The target is an ACB domain-containing protein from Ecdysozoa, possibly a single domain of it: MGSAVEEAFEKSAADVRNLKSRPTDSELLEVYGLYKQATVGDNNEDAPRFLEFKAKSKWSAWKSYEGISKEEAMQKYTEKVQELVKKYGLT

The starting binder is an antibody Fv: VH: EVKLEESGGGLVQPGGSMKLSCVASRFDIRLLAMNWVRQSPEKGLEWVAQIEPKALNYATHYAESVKGRFTISRDDSKSSVYLQMNNLRAEDTGIYYCTGIFFSNWGQGTLVTVSA VL: DIVMTQAAPSVPVTPGESVSISCRSSKSVLLSNGISLLYWFLQRPGQSPQLLIYRGSERASGVPDRFSGSGSGTAFTLRISRVEAEDVGVYYCMQSYDERLTFGAGTKLELK

In silico complex, binder last:
């Protein structure tokens, strides 16, 4: 049985996959970065050597949350996904 | 409605200076590298400059044609990107667009005219 | 700088026809992982550019499947099946393989 924070996080991860419309690139990067911070913790990977923009941007988004605890990242993720559900609706 | 809005264009004499602004509304640019792209009838679209997000130390990149004359900068707290243009030449004339790294959203452009 | 060449400055078309627009790069834009760093844009009259294709062949969100990108190495093609009136405009290719991004000169699609 997970904590209330973990349960809300897991529900939000399911909800974000069921949004009626695709979020903006910035919104998707924020969701990605918070998810990685919540599940893995700080980004300790080297910056990508390739100039493929999507991979580089995902790395940067995760890195931007460095120092935030996994629990705080779960809370921020949940808040952000709830915002997106209100904005875009759920199927 | 994500909106990027460029401003600051106008008429300027050769050798002059001008600063362009791009303001994002309902769109957080903090996590994105941001670009300036210009357009003229003679050359079509021409990439000008890029600035990386904070996680990549705000590193900058410039087209050869503008290197040393233009400076791209950002202020994430104002959701803004800037282009300082110095020593302007006729070939810098064009519509200047602001766009994110994925090129999915573009502003309407601001016209810069460099003419004696 | 990598030079992007669109040999045709314009292509006339009748609505309902299919057309192809070519782009060549002076250097391969293919990464070792198989991704081509090649983009296609459409600029309709009086509008800002619109992304159509990235990675050589991936359609951007909201772009109809009658637009398709193909190619390898230094040669790329944008194919437009069953051209519609709203497809009129200038098509640009762009590479992001190098630090300095470069566009082709554009190919104008015109109705006959």

The site is mostly helical, taking in target D25, S26, L29 and E30 and much of the stretch from F53 to Y65, with loop residues T24 and F50 to E52 alongside. Binder residues are marked HC (heavy chain) or LC (light chain) and numbered sequentially along each chain. All structures and binding outcomes here are computed, not measured. Each trial mutates the best design so far, called the parent.

## Trial 1

HC A55G removes a CDR-H2 methyl group that rests on target S60 and K63. LC L31I reshapes a CDR-L1 side chain that grazes target E52. Given both mutations, the binder is predicted to bind better, and this variant becomes the parent.

The glycine only skims the helix, while neighbouring HC L56 gains contact with target S60, perhaps because the loop can settle closer. LC I31 brushes target F50 and E52. This trial alone cannot divide the credit.

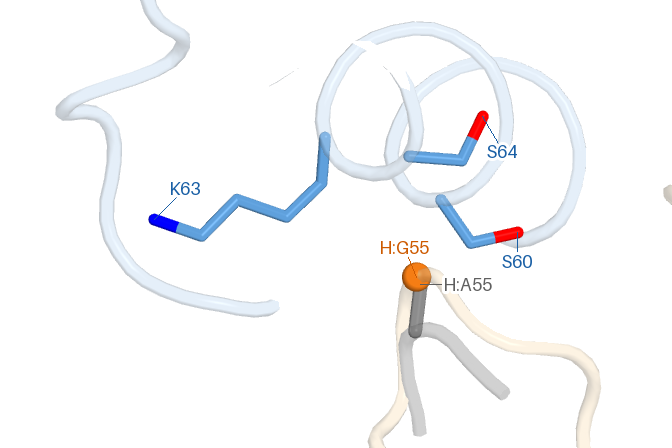
HC A55G beside target S60, K63 and S64, with the old side chain gray, the new one orange and target residues blue. These views use one predicted model apiece and draw its polar contacts as dashes; only those that persist from model to model count as bonds in the text.

## Trial 2

This trial combines HC D28W, HC F102L, HC S104Y and LC Y39F. HC D28 makes a backbone hydrogen bond to target S26, HC F102 lies against target D25, F53 and K54, HC S104 grazes target D25, and LC Y39 meets target F53. The computed verdict is strongly detrimental.

The replacements keep those partners, and HC W28 adds packing on target S26. Leucine may fill the space of the HC F102 ring poorly, but the contacts single out no cause.

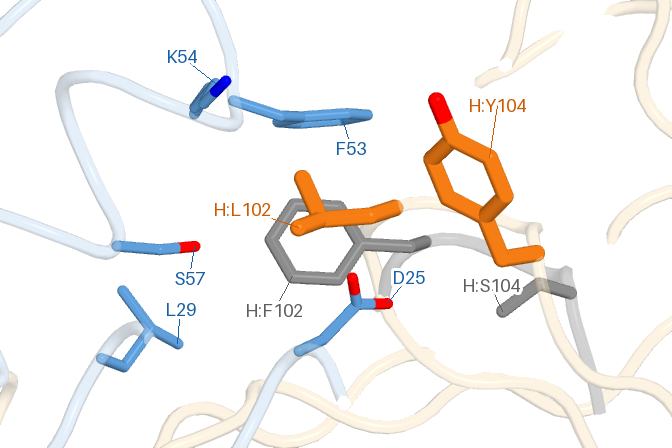
HC F102L and HC S104Y with target D25, L29, F53, K54 and S57.

## Trial 3

The mutations are HC L31I, HC E52G, HC F102L and LC I31T. HC L31 sits on target L29, E30 and A61, HC E52 forms a salt bridge with target K56, HC F102 covers target D25, F53 and K54, and LC I31 brushes target F50 and E52. Relative to the parent, the set is expected to be very harmful to binding.

HC I31 and HC L102 keep their partners and LC T31 leans on target F50, but HC G52 has no lasting contact. The lost salt bridge is a plausible cost, as is the missing ring at HC 102.

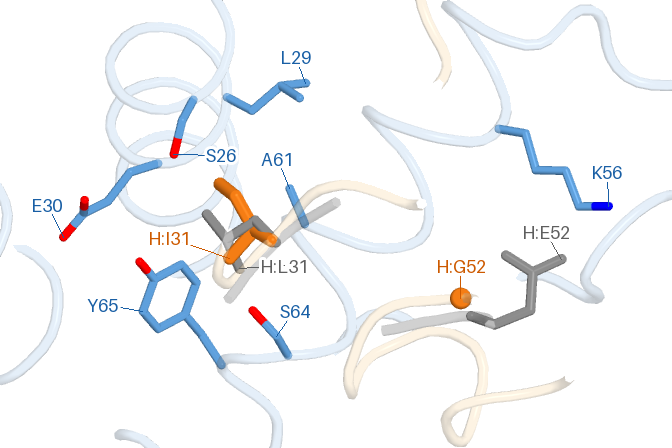
HC L31I and HC E52G near target L29, E30, K56 and A61.

## Trial 4

HC S104K replaces a CDR-H3 serine that only just reaches target D25. Afterwards, the binder is predicted to hold the target more tightly, and this variant becomes the parent.

The lysine lies along target D25 and forms a salt bridge with it. Its length and positive charge probably turn a marginal contact into a useful one.

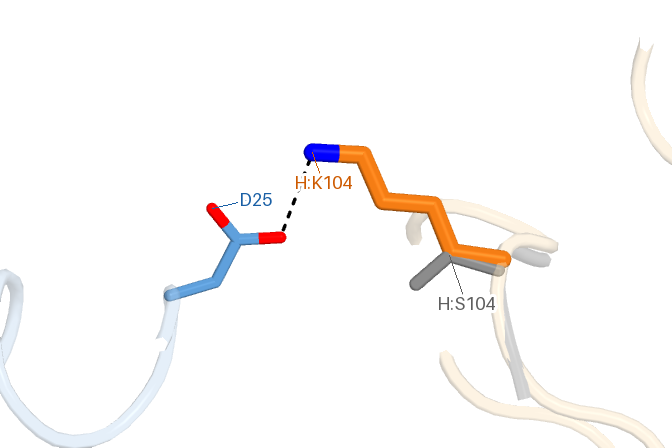
HC S104K beside target D25.

## Trial 5

HC D28N neutralizes an aspartate that bonds through the backbone to target S26 and sits near the like charge of target E30. HC I101V shortens a side chain resting on target F53. Modelled engagement stays about the same, so the parent is kept.

HC N28 avoids the repulsion but now only grazes target S26, and these effects may cancel. Valine still reaches target F53.

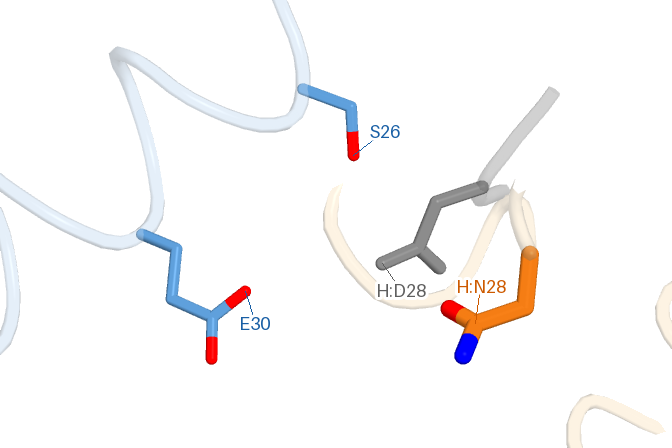
HC D28N with target S26 and E30.

## Trial 6

HC G55A restores the methyl group where glycine skims target W59, S60, K63 and S64. With this mutation, the binder is predicted to bind worse.

Alanine again presses on target S60 and K63, while HC L56 loses target S60. This isolates a preference for glycine, and suggests that even a methyl group holds the loop away from its better fit.

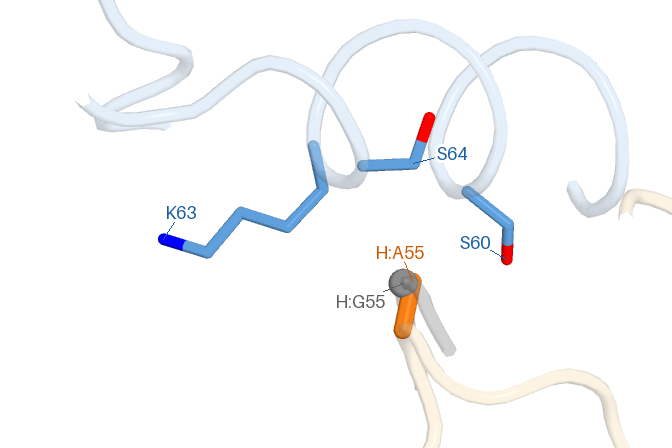
HC G55A against target S60, K63 and S64.

## Trial 7

HC G55A, at the glycine skimming the target helix, now accompanies LC Y97F, which removes the hydroxyl from a CDR-L3 ring grazing target F50. The pair is computed to be detrimental.

LC F97 settles onto target F50, but HC L56 again loses target S60. The alanine could account for the decline, and the new aromatic contact does not make up for it.

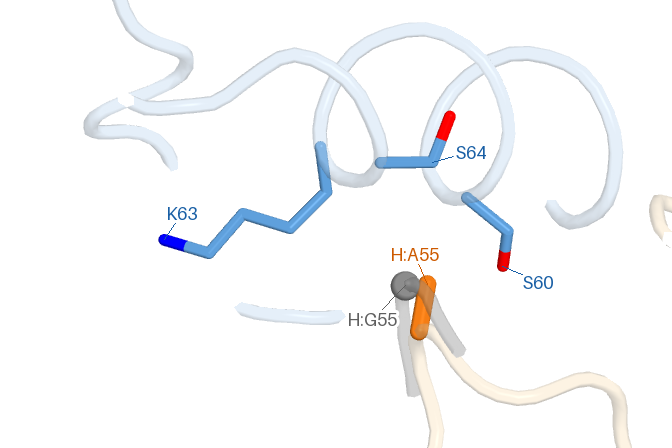
HC G55A near target S60, K63 and S64.

## Trial 8

HC L31Q puts a polar amide in place of the CDR-H1 leucine lying on target L29, E30 and A61. The mutation is predicted to be neutral for binding, and the parent stays.

Glutamine keeps target L29 and A61, gives up E30, and hydrogen-bonds to target S64 and Y65. The new bonds may only repay the cost of taking a polar group out of water.

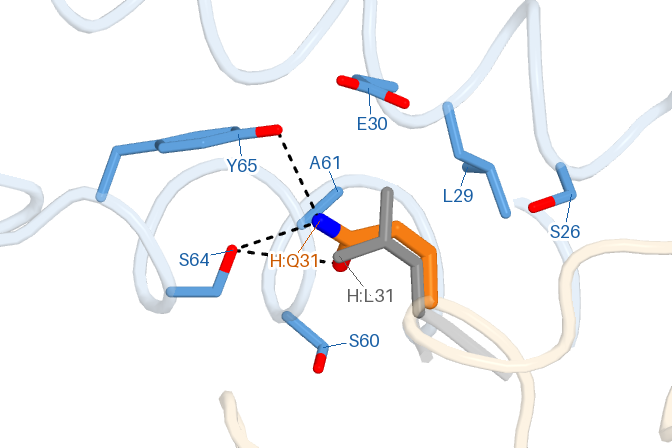
HC L31Q among target L29, E30, A61, S64 and Y65.

## Trial 9

HC F102Y adds a hydroxyl to the ring set against target D25, F53 and K54. The binder is then expected to grip the target more loosely than the parent does.

Tyrosine keeps the same partners, but LC L101 loses contact with target F53. Taken with the leucine variants, this suggests a space closely matched to phenylalanine.

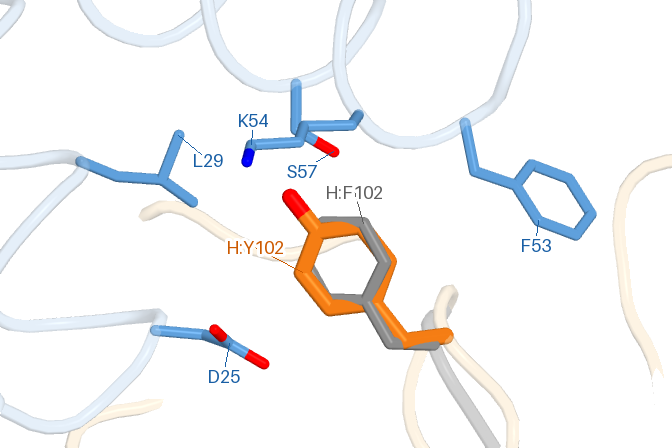
HC F102Y with target D25, L29, F53, K54 and S57.

## Trial 10

HC G55N adds a side chain where glycine skims the target helix, and LC L101Y enlarges a leucine touching target F53. Predicted engagement falls sharply.

No reliable pose emerges, so the new contacts are unknown. Crowding at either position is possible.

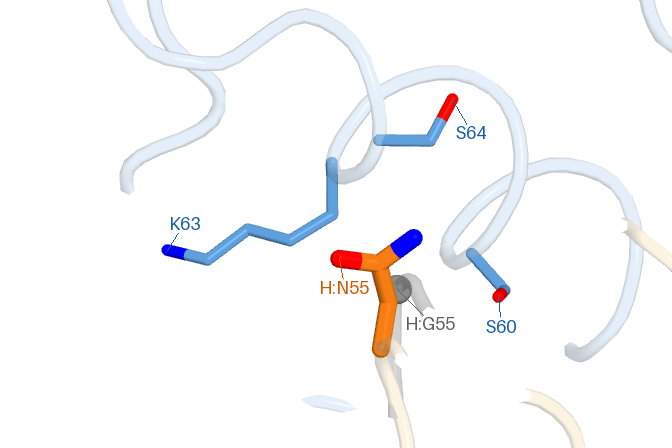
HC G55N with target S60, K63 and S64.

## Trial 11

HC F102M replaces the ring on target D25, F53 and K54, and HC K104R replaces the lysine paired with target D25. With these mutations, the binder is expected to bind much worse.

Methionine meets the same residues and arginine keeps the salt bridge, so the contacts leave the drop unexplained. A flexible chain may substitute poorly for a flat ring, though arginine could also contribute.

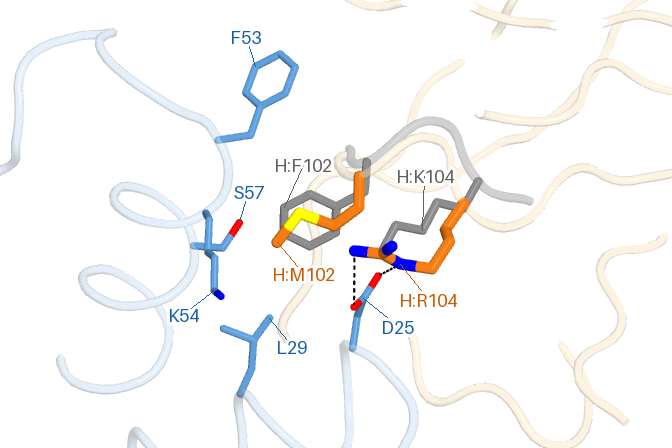
HC F102M and HC K104R with target D25, F53 and K54.

## Trial 12

This trial makes HC G55A, HC K104D, LC I31L and LC S36N. In the parent, HC G55 skims the helix, HC K104 pairs with target D25, LC I31 touches target E52, and LC S36 has no steady partner. The modelled verdict is severely detrimental.

HC D104 now faces target D25 with a like charge, probably turning attraction into repulsion. HC L56 loses target S60, HC R30 its salt bridge to target E30, and LC Y39 its contact with target F53. LC L31 and LC N36 change little locally.

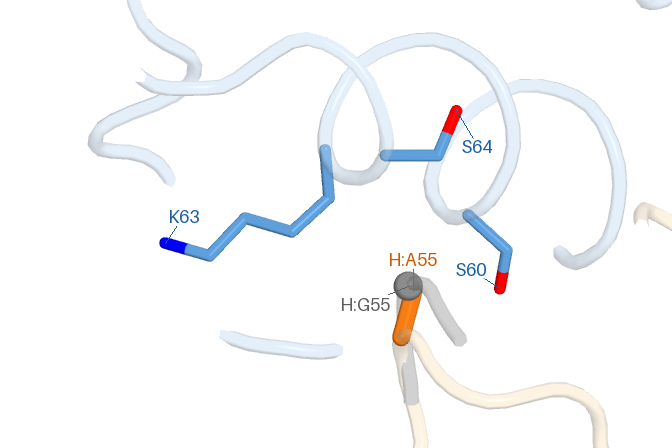
HC G55A beside target S60, K63 and S64.

## Trial 13

HC L56K introduces a charge at the leucine lying across target K56, W59 and S60. Compared with the parent, it is predicted to impair binding.

The new lysine keeps target W59 and S60 but loses target K56. Leucine can rest on the hydrocarbon stem of that target lysine, whereas another positive side chain is probably repelled.

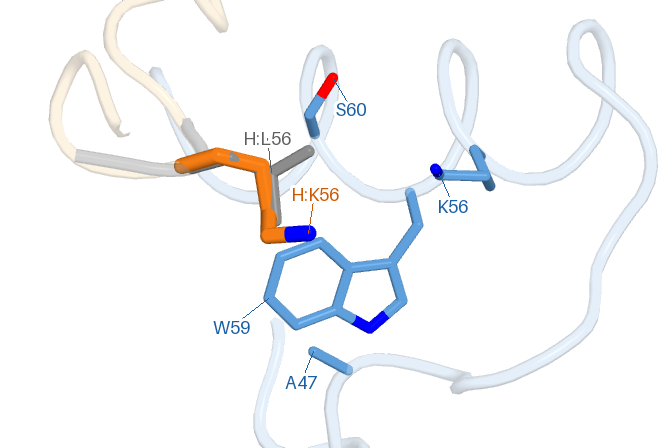
HC L56K with target A47, K56, W59 and S60.

## Trial 14

HC G55A, HC K104D and LC I31L return, this time with LC D98E. The first three alter residues touching the target helix, D25 and E52 respectively, while LC D98 has no steady contact. The binder is predicted to hold on far more loosely.

LC E98 finds no partner either, and LC L31 shifts to target L51. As in trial 12, HC D104 confronts target D25 and HC L56 loses target S60, the likeliest costs.

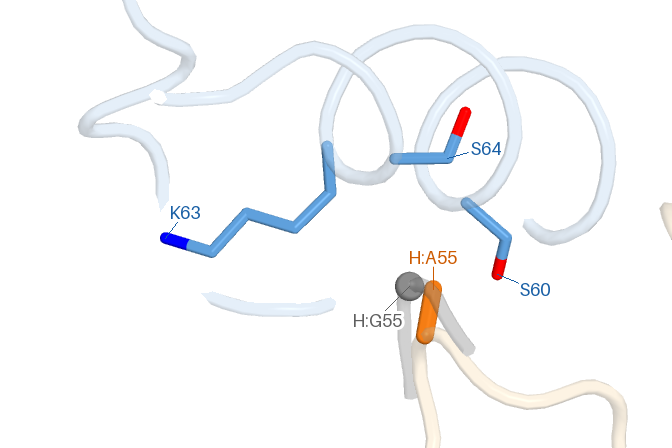
HC G55A alongside target S60, K63 and S64.

## Trial 15

HC G55K and HC L56P change both the glycine skimming the helix and the leucine on target K56, W59 and S60. Computed engagement weakens greatly.

HC K55 gains a backbone hydrogen bond to target S60, packing on target K63 and S64, and a salt bridge to target E66. HC P56 retains only target W59. The lost leucine packing and a stiffer loop may outweigh those gains.

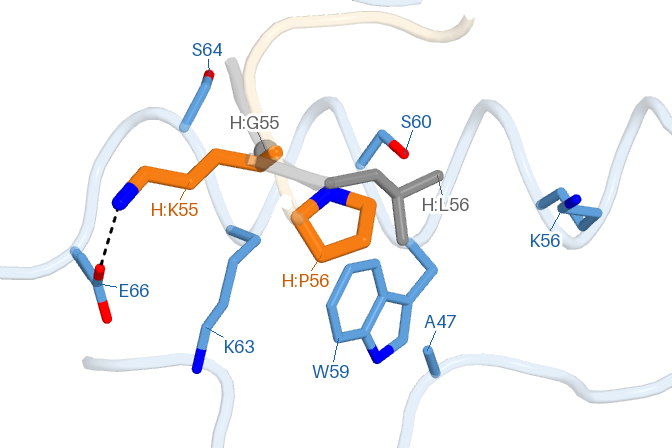
HC G55K and HC L56P with target K56, W59, S60, K63, S64 and E66.

## Trial 16

HC D28A trims the aspartate near target S26 and E30, while HC I101V shortens the isoleucine on target F53. Given this pair, the binder is expected to bind about as well as the parent, which is retained.

Alanine preserves the backbone bond to target S26, and valine still meets target F53. Neither original side chain appears essential.

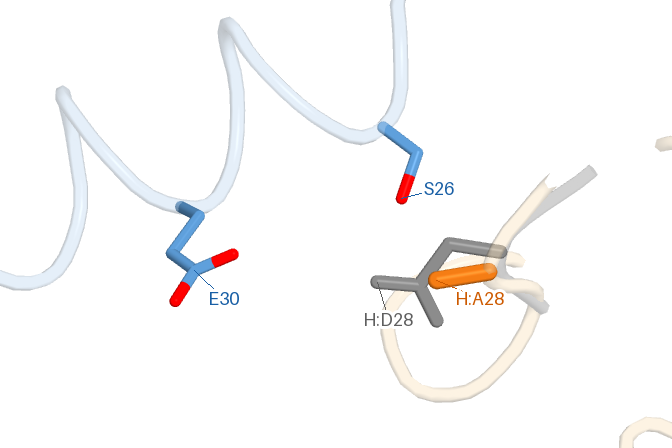
HC D28A near target S26 and E30.

## Trial 17

HC L56G removes the side chain covering target K56, W59 and S60, and HC I101M lengthens the one on target F53. The predicted verdict is heavily detrimental.

HC M101 reaches target K56 as well as F53, but HC G56 merely grazes target S60. Lost leucine packing would fit the other variants at HC 56, although methionine's effect is not isolated.

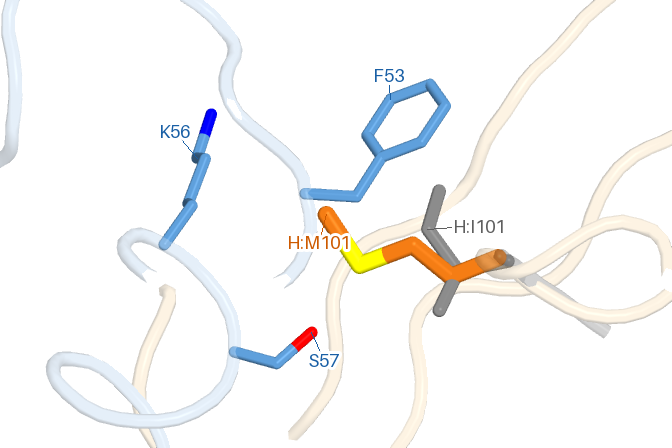
HC I101M with target F53, K56 and S57.

## Trial 18

HC D28N, HC L31Q and HC I101V come together with LC E58D. HC D28 lies by target S26 and E30, HC L31 on target L29, E30 and A61, and HC I101 on target F53; LC E58 has no steady contact. The combination is predicted to be beneficial for binding and becomes the parent.

HC N28 hydrogen-bonds to target S26 through both backbone and side chain. HC Q31 keeps the leucine's partners, bonds to target S64 and Y65, and adds a backbone bond to target S26. HC V101 stays on target F53, and LC D58 remains without a partner.

The heavy-chain mutations are computed to be neutral in trials 5 and 8, so the two CDR-H1 amides may work best together. LC E58D is never tested alone, however, and could contribute.

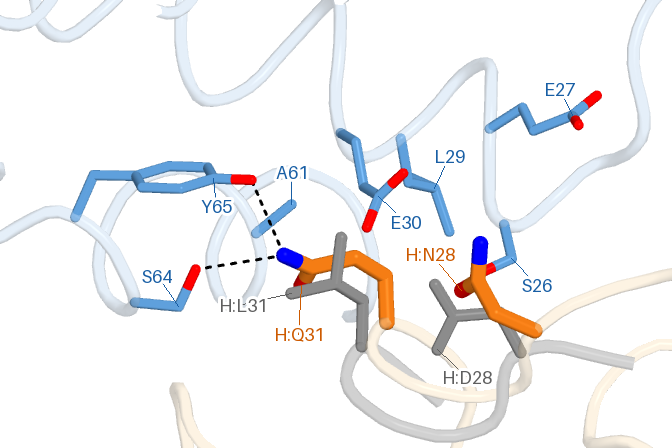
HC L31Q and HC D28N with target S26, L29, E30, A61, S64 and Y65.

## What the target wants

The best design is that of trial 18, carrying HC D28N, L31Q, A55G, I101V and S104K, with LC L31I and E58D. It is predicted to bind far better than the start, with a confidently modelled interface.

Its sequence is: VH: EVKLEESGGGLVQPGGSMKLSCVASRFNIRQLAMNWVRQSPEKGLEWVAQIEPKGLNYATHYAESVKGRFTISRDDSKSSVYLQMNNLRAEDTGIYYCTGVFFKNWGQGTLVTVSA VL: DIVMTQAAPSVPVTPGESVSISCRSSKSVLISNGISLLYWFLQRPGQSPQLLIYRGSDRASGVPDRFSGSGSGTAFTLRISRVEAEDVGVYYCMQSYDERLTFGAGTKLELK

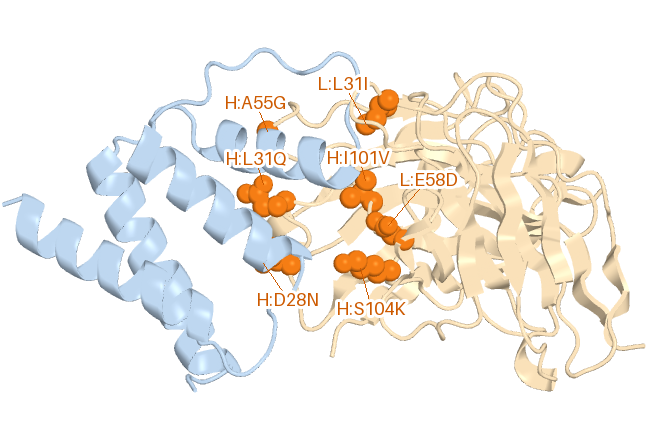
The final complex, with the target pale blue, the binder pale orange and side chains that differ from the start shown as orange spheres.

The predictions favor a largely hydrophobic cradle around target F53, built from HC V101, F102 and F103 and LC Y39, S96 and L101. HC 101 accepts isoleucine or valine, but HC 102 does best as phenylalanine. Along the target helix, they favor glycine at HC 55 and leucine at HC 56, lying across target K56, W59 and S60.

Around this core, they favor complementary charge, most clearly lysine at HC 104 against target D25. The best design also pairs HC E52 with target K56, HC R30 with target E30, and LC R55 with target E52. Amides at HC 28 and 31 suit target S26, S64 and Y65, though a gain appears only in combination.

The predictions argue against any side chain tried at HC 55, a charged or shortened residue at HC 56, replacing HC F102, and an acid facing target D25. Of these, only alanine at HC 55, lysine at HC 56 and tyrosine at HC 102 are tested alone, so the other warnings are less certain.